The target was the nickel-type superoxide dismutase maturation protease from Candidatus Saccharibacteria bacterium.

Target sequence: MKKMLYIRRVVGKSMWPILDPEQVVLVMRKRRYREEDVVVILHDGKEKIKRIREEHRGRFDMRGDNPARSTDSRHFGLIEKSDIIGKVIWPRV

Starting antibody Fv, numbered sequentially along each chain: VH: QVQLQQSGGGLVQPGGSMKIFCAASGFISPFLLMDWVRQSPEKGLEWVAEIVTANNKIETYYAESVKGRFTITRDDSKSRMSLQMNSLRAEDTGIYYCSGFAPKNEYWGQGTTVTVSS VL: DIQLTQTPLSLPVSLGDQASISCRSSQSVQNEDGYEYLHWYLQKPGQSPKLLIYKASNRASGVPDRFSGSGSGTDFTLKISSVEAEDLGVYFCSQDKSGETFGGGTKLEIK

The two are predicted to dock like this:
């Protein structure tokens, strides 16, 4: 049975000012992810926190809320659903 | 303004080759996913090829009817893509459209006619 | 391949009428996550197709709210609540759950 609920600490400023560095978030694994969900993804062996801009044919366009400090789908392209760890469910973003 | 502008096309004999182009202008960022779709009276709308950037890789996909004969490429800026068409057949005749996916929308070029006839 | 069958092939209407167009797929266009990969386009004469509805029920940007989509699995409907002159043309459904295929089209025209 896969773990459904996670506690994570924000690293970096890609979601600033919506999420601050060192802020604690609650992350839940979902069956389905929607536009505007803030999610934790696994990319290049690292966890990253991004907002889903849109879904395209089973893949996701990921963007940081702080474009100047975000490395995201503008740089690495679409992300597979299997690389999404979960949705940030607290705080409300 | 924001548009996909197509170029190329025309008349070619069976067995010949042709390259068609699609250039994006006025967009803030390049499309991560673009398609070629063709239209003919006999077959209607028919998907031809796709180019997509995912997880640091460029992926290309082709309809079975064109696989091995057509090659989709996109330049480094991702503002222009092309379709190289080899070993053309009469059934490849049609209007070729490029399209690109955007949030809550989809942009289409104006179409270019490819006619394969003796 | 997933085949799409549209009905009717031709739909004559008076301006102001409600119009309804059906699209049936040979297999479900729903993926394991519940996304319905069924889309609707309008092609006016001499123009390229324009997206109206994506993923069964979502209006594309700039599409008037008189257009609505519904359905799931294999049976889908596009409705126009009050037809205007600018709505005339050929409507296509498409699916991209498995490859990409298009319906044969439904011509919306004045009686």
């Amino acid at each position: 049975m896969k773990k459904m609920l996670y506690i994570r600490r924000v690293v970096g400023k890609s979601m600033w000012p919506i999420l601050d560095p060192e802020q604690v978030v609650l992350v839940m694994r979902k069956r389905r992810y929607r536009e505007e969900d803030v999610v934790v993804i696994l990319h290049d062996g690292k966890e990253k926190i991004k907002r889903i801009r849109e879904e395209h044919r089973g893949r996701f366009d990921m963007r940081g809320d702080n474009p100047a400090r975000s490395t995201d789908s503008r740089h690495f392209g679409l992300i597979e659903k299997s690389d999404i760890i979960g949705k940030v469910i607290w705080p409300r973003v | 303004q924001v548009q996909l502008q197509q170029s190329g096309g025309g008349l070619v004999q069976p067995g010949g080759s042709m390259k068609i182009f699609c250039a994006a202008s006025g967009f803030i960022s390049p499309f991560l996913l673009m398609d070629w779709v063709r239209q003919s009276p006999e077959k209607g709308l028919e998907w031809v090829a796709e180019i997509v950037t995912a997880n640091n890789k460029i992926e290309t996909y082709y309809a079975e009817s064109v696989k091995g004969r057509f090659t989709i490429t996109r330049d480094d800026s991702k503002s222009r893509m092309s379709l190289q068409m080899n070993s053309l057949r009469a059934e490849d005749t049609g209007i070729y459209y490029c399209s690109g996916f955007a949030p809550k929308n989809e942009y289409w070029g104006q179409g270019t006619t490819v006619t394969v006839s003796s | 391949d997933i085949q799409l069958t549209q009905t009717p092939l031709s739909l004559p209407v008076s301006l102001g009428d409600q119009a309804s167009i059906s699209c049936r797929s040979s297999q479900s266009v729903q993926n394991e996550d519940g996304y319905e990969y069924l889309h609707w386009y309008l092609q006016k004469p001499g123009q390229s197709p324009k997206l109206l509805i994506y993923k069964a029920s979502n209006r594309a940007s700039g599409v008037p709210d008189r257009f609505s989509g519904s359905g799931s699995g294999t049976d889908f409907t596009l409705k126009i609540s009050s037809v205007e002159a600018e709505d005339l043309g050929v409507y296509f459904c498409s699916q991209d759950k498995s490859g990409e295929t298009f319906g044969g089209g439904t011509k919306l025209e004045i009686k």

All structures and binding outcomes here were computational predictions, and none was measured.

The first mutant was heavy Lys104His + light Asp33Asn. Heavy Lys104 had hydrogen-bonded through its backbone to target Glu54, and light Asp33 had formed a salt bridge with target Lys81. Predicted binding improved, and this became the baseline. The histidine kept the backbone bond and added a hydrogen bond to target Glu35, while the asparagine bonded to target Glu55 and Lys81 and, through its backbone, Arg34. Neutral hydrogen-bonding groups may have suited this patch of mixed charge, though neither substitution was tested alone.

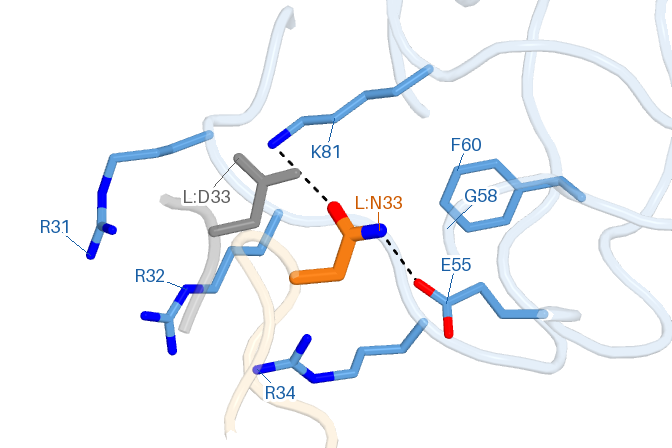
Light Asp33Asn, with the old side chain gray, the new one orange, and target residues including Arg34, Glu55 and Lys81 blue. Here and below, any dashes link polar atoms that lie close in one sampled model; some don't hold up in repeat predictions, and the text doesn't count them.

Heavy Leu33Lys replaced a leucine that had rested against target Arg57. The modelled interface deteriorated, so the leucine stayed. The lysine put a positive charge beside that arginine, which lost its salt bridge to heavy Asp35. Repulsion was the likely cause.

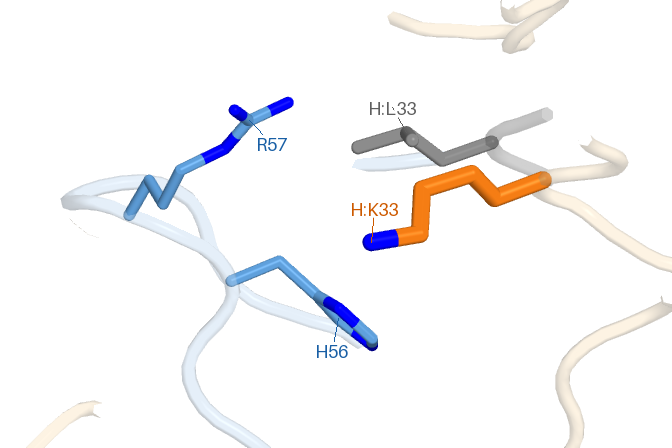
Heavy Leu33Lys beside target His56 and Arg57.

Heavy Ala54Ile enlarged a CDR-H2 residue that had touched target Arg59 and Leu78. This mutant was expected to be a stronger binder and became the baseline. Isoleucine lay against target Arg59 and Glu80. A medium-sized branched side chain probably covered this surface better, outweighing the salt bridges lost by heavy Glu59 and light Lys55.

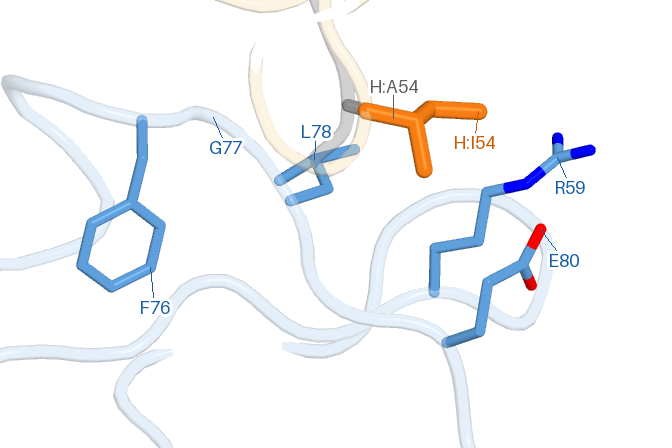
Heavy Ala54Ile with target Arg59, Leu78 and Glu80.

Next came heavy Leu33Ser + Ile54Val + Phe101Trp + Pro103Asn. On the target, the leucine had contacted Arg57, the isoleucine Arg59 and Glu80, the phenylalanine His56 and Arg57, and the proline Arg53. The modelled interface improved, and all four substitutions entered the baseline. Serine hydrogen-bonded to target His56 and Arg57, tryptophan to Glu54 and asparagine to Arg53, while valine fitted against target Arg59, Leu78 and Glu80. Giving polar target residues hydrogen-bond partners plausibly helped, but no single substitution could be credited.

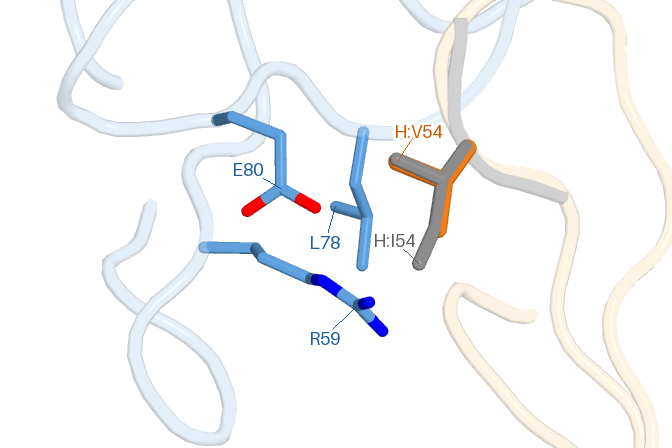
Heavy Ile54Val with target Arg59, Leu78 and Glu80.

Heavy Ser29Glu + Glu50Lys + Val54Glu + Asn55Met altered that valine along with three other sites. The serine had grazed target Arg63, the glutamate had paired with target Arg57, and the asparagine had bonded to target His43 and the backbone of Phe76 and Leu78. Predicted binding was greatly reduced, and the mutant was discarded. Although the new glutamates found salt bridges, heavy Lys50 faced target Arg57, which lost its bonds to heavy Ser33 and Asp35. Methionine kept the backbone bond to target Leu78 but lacked those to His43 and Phe76. The charge reversal was a plausible culprit, though it was not isolated.

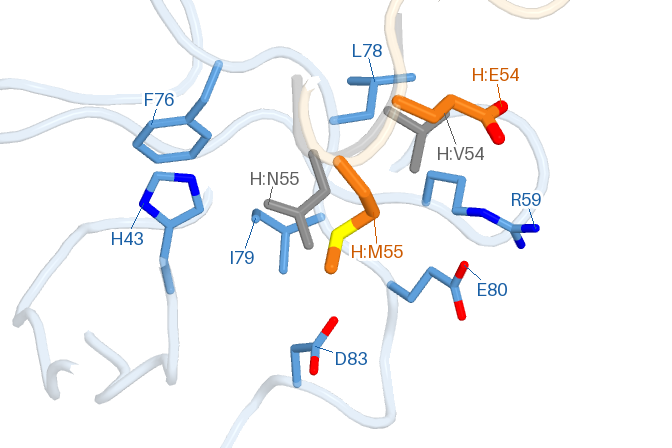
Heavy Val54Glu + Asn55Met near target His43, Arg59, Leu78, Ile79 and Glu80.

Heavy Val54Tyr changed only the valine lying against target Arg59, Leu78 and Glu80. The result was expected to be a weaker binder, and valine was retained. Tyrosine touched the same residues, but neighbouring heavy Asn55 lost its hydrogen bond to target His43. The ring may have been too bulky for a site that accommodated valine and isoleucine.

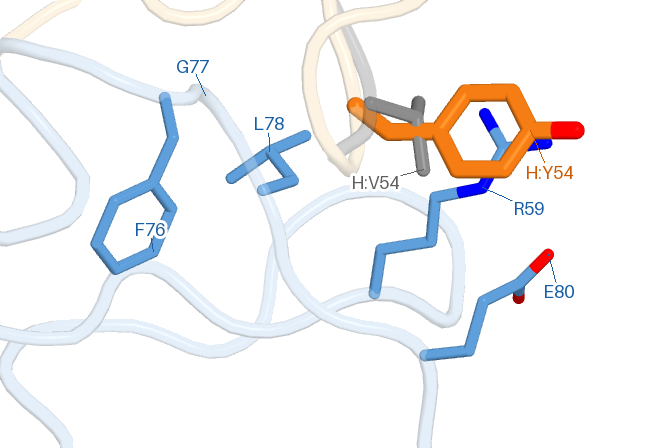
Heavy Val54Tyr with target Arg59, Leu78 and Glu80.

Light Lys55Ile removed a CDR-L2 lysine that had formed salt bridges with target Glu35 and Glu55 and bonded to the latter's backbone. Predicted binding was essentially unchanged, and the baseline stood. Isoleucine made no lasting contact with the target. The salt bridges perhaps contributed little overall, as often happens when water competes for charged groups.

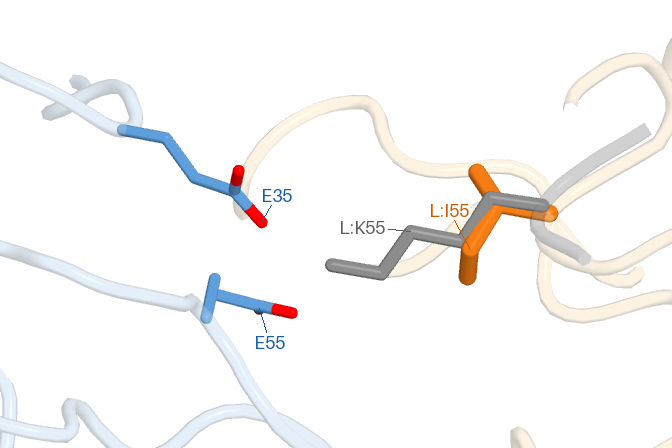
Light Lys55Ile with target Glu35 and Glu55.

In heavy Asn56Tyr, the outgoing asparagine had leaned on target Phe76 and shared a backbone hydrogen bond with it. The modelled interface was about as good as before, so the baseline was kept. Tyrosine preserved these interactions and also reached target His43. This position probably worked mainly through its backbone.

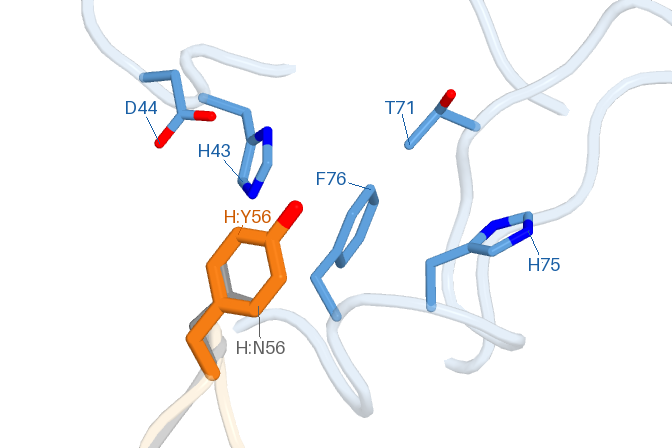
Heavy Asn56Tyr near target His43 and Phe76.

Another mutant combined heavy Leu32Gln + Glu59Ile + Asn103Gln with light Lys55Arg. On the target, the leucine had touched Glu54, His56, Asp61 and Leu78, the glutamate had paired with Arg59, the asparagine had bonded to Arg53, and the lysine had bridged Glu35 and Glu55. Predicted binding held roughly level, and nothing was carried forward. Both glutamines hydrogen-bonded to target Glu54 and Asp61, while isoleucine only brushed target Arg59, and arginine kept the salt bridge to target Glu35 but not Glu55. Gains and losses may have cancelled.

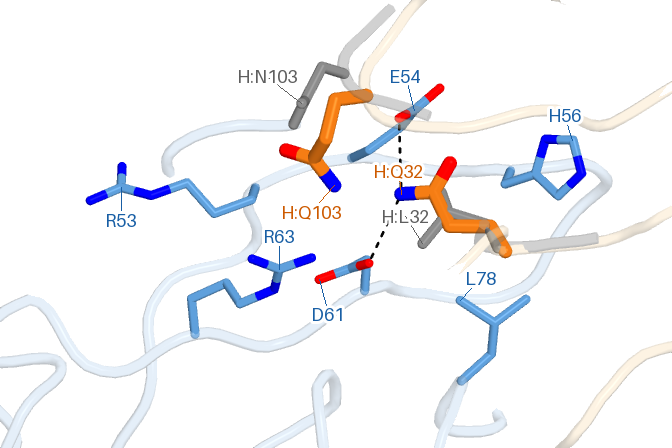
Heavy Leu32Gln + Asn103Gln among target Arg53, Glu54, His56 and Asp61.

Light Tyr37Arg replaced a CDR-L1 tyrosine that had both packed against and hydrogen-bonded to target Glu55 and Arg57. The mutant was expected to bind about as well as the baseline, which remained in place. The new arginine formed a salt bridge with target Glu55 but also sat close to target Arg57, so attraction may have offset repulsion.

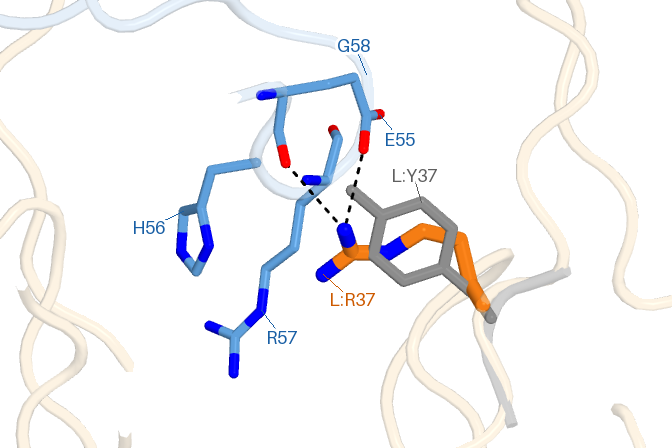
Light Tyr37Arg with target Glu55, His56 and Arg57.

Heavy Glu50Tyr exchanged a glutamate paired with target Arg57 for an aromatic residue. There was no clear change in predicted binding, and the glutamate stayed. Tyrosine lay against the arginine, which lost its hydrogen bond to heavy Ser33. This salt bridge thus seemed replaceable by a neutral ring, whereas the earlier lysine had introduced an opposing positive charge.

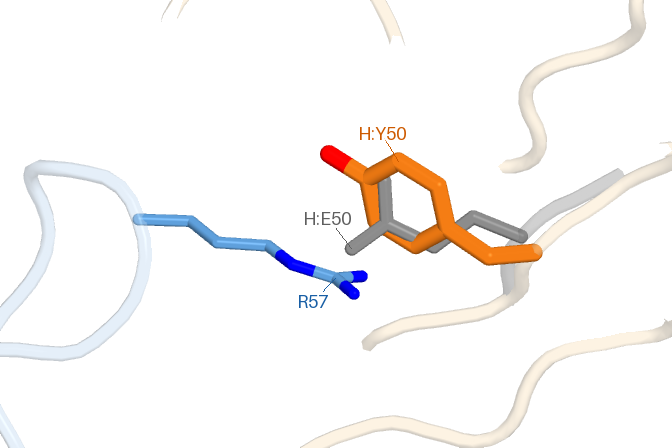
Heavy Glu50Tyr beside target Arg57.

Heavy Asn103Ala trimmed the CDR-H3 side chain that had bonded to target Arg53. The modelled interface neither improved nor deteriorated appreciably, leaving the baseline as it was. Alanine made only glancing contact with target Arg53 and Glu54, suggesting that the hydrogen bond had mattered little.

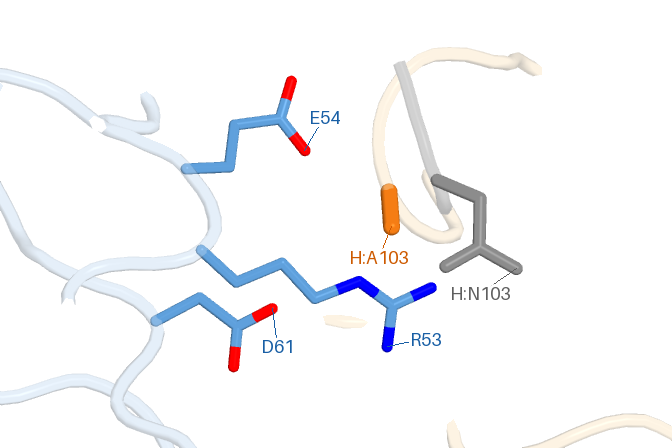
Heavy Asn103Ala near target Arg53, Glu54 and Asp61.

Light Tyr35Phe removed the hydroxyl from a residue that had touched target Arg34 and Glu55 and bonded to the backbone of Glu35. Predicted binding remained much the same, and the substitution was not adopted. Phenylalanine retained only the packing against target Glu55, so the hydroxyl appeared dispensable.

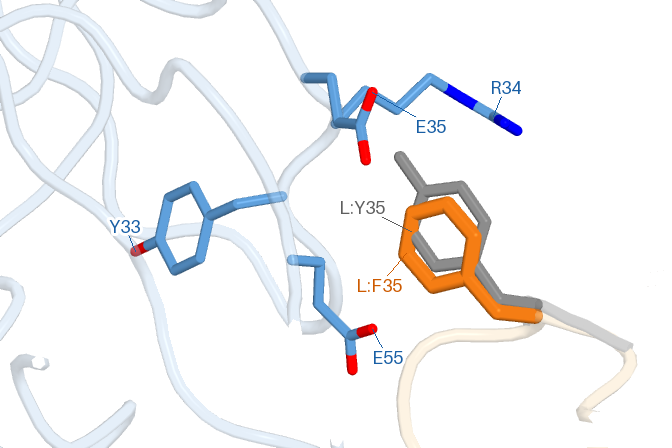
Light Tyr35Phe with target Arg34, Glu35 and Glu55.

Heavy Ser33Glu + Thr53Val + Val54Phe came together with light Glu100Ala. On the target, the serine had bonded to His56 and Arg57, the threonine had met Gly77 and the Leu78 backbone, the valine had covered Arg59, Leu78 and Glu80, and the glutamate had paired with Arg57. This mutant was expected to be a far weaker binder and was dropped. Heavy Glu33 paired with target Arg59 rather than Arg57, and light Ala100 made no stable contact. Heavy Val53 preserved the threonine's contacts, while heavy Phe54 spread onto target Ile79. Stripping partners from target Arg57 and crowding heavy position 54 could both have contributed.

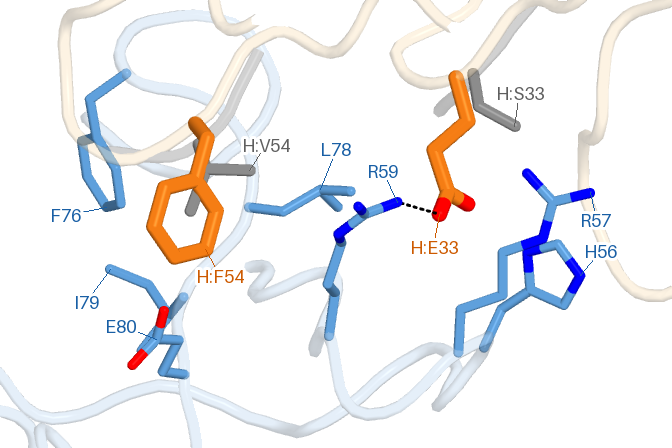
Heavy Ser33Glu + Val54Phe among target His56, Arg57, Arg59, Leu78 and Ile79.

Heavy Ser33Glu + His104Tyr replaced the serine bonded to target His56 and Arg57 and the histidine bonded to target Glu35 and Glu54. Predicted binding was reduced, so the baseline held. Glutamate now formed a salt bridge with target Arg57, but tyrosine engaged target Arg53 and Glu54 without bonding to Glu35, and heavy Asn55 lost its bond to target His43. The lost hydrogen bonds may have outweighed the salt bridge, although either substitution could have been responsible.

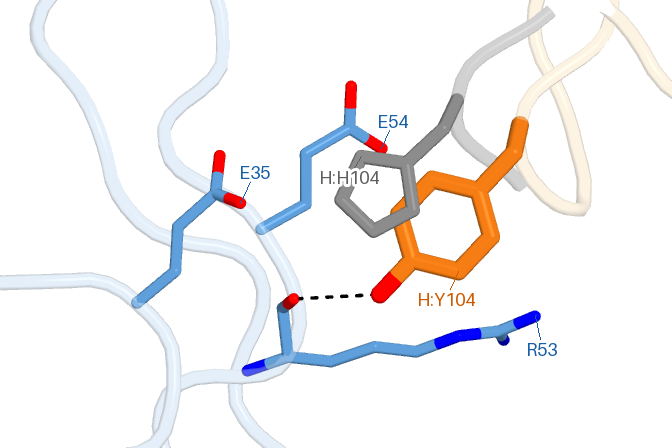
Heavy His104Tyr with target Glu35, Arg53 and Glu54.

The best design overall was the fourth mutant, which differed from the start by heavy Leu33Ser + Ala54Val + Phe101Trp + Pro103Asn + Lys104His and light Asp33Asn. Its interface was modelled with confidence, and it was expected to be a far stronger binder than the starting antibody.

Final sequence: VH: QVQLQQSGGGLVQPGGSMKIFCAASGFISPFLSMDWVRQSPEKGLEWVAEIVTVNNKIETYYAESVKGRFTITRDDSKSRMSLQMNSLRAEDTGIYYCSGWANHNEYWGQGTTVTVSS VL: DIQLTQTPLSLPVSLGDQASISCRSSQSVQNENGYEYLHWYLQKPGQSPKLLIYKASNRASGVPDRFSGSGSGTDFTLKISSVEAEDLGVYFCSQDKSGETFGGGTKLEIK

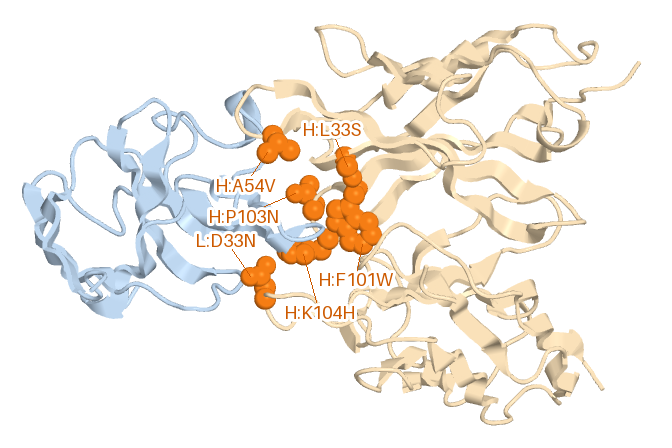
The final complex, with the target pale blue, the binder pale orange, and side chains that differed from the start as orange spheres.

The predictions favored a binder that surrounded target Arg57 with acidic and small polar partners: heavy Asp35, Glu50 and Ser33, and light Asp96 and Glu100, with tyrosine acceptable at heavy 50. They also favored backbone pairing of heavy 53, 55 and 56 with the target's Phe76 to Leu78 stretch, alongside valine or isoleucine at heavy 54. Around target Glu35, Glu54 and Glu55, the preferred designs carried the hydrogen-bond donors heavy Trp101, heavy His104 and light Asn33, although these, like heavy Ser33, arrived only in combinations.

The side chains at heavy 56 and 103 and light 35, 37 and 55 tolerated the replacements tried, without predicted gain. The models argued most directly against lysine at heavy 33 and a bulky aromatic at heavy 54. On the weaker evidence of combined substitutions, they also disfavored lysine at heavy 50, glutamate at heavy 33, and depriving target Arg57 of several partners at once.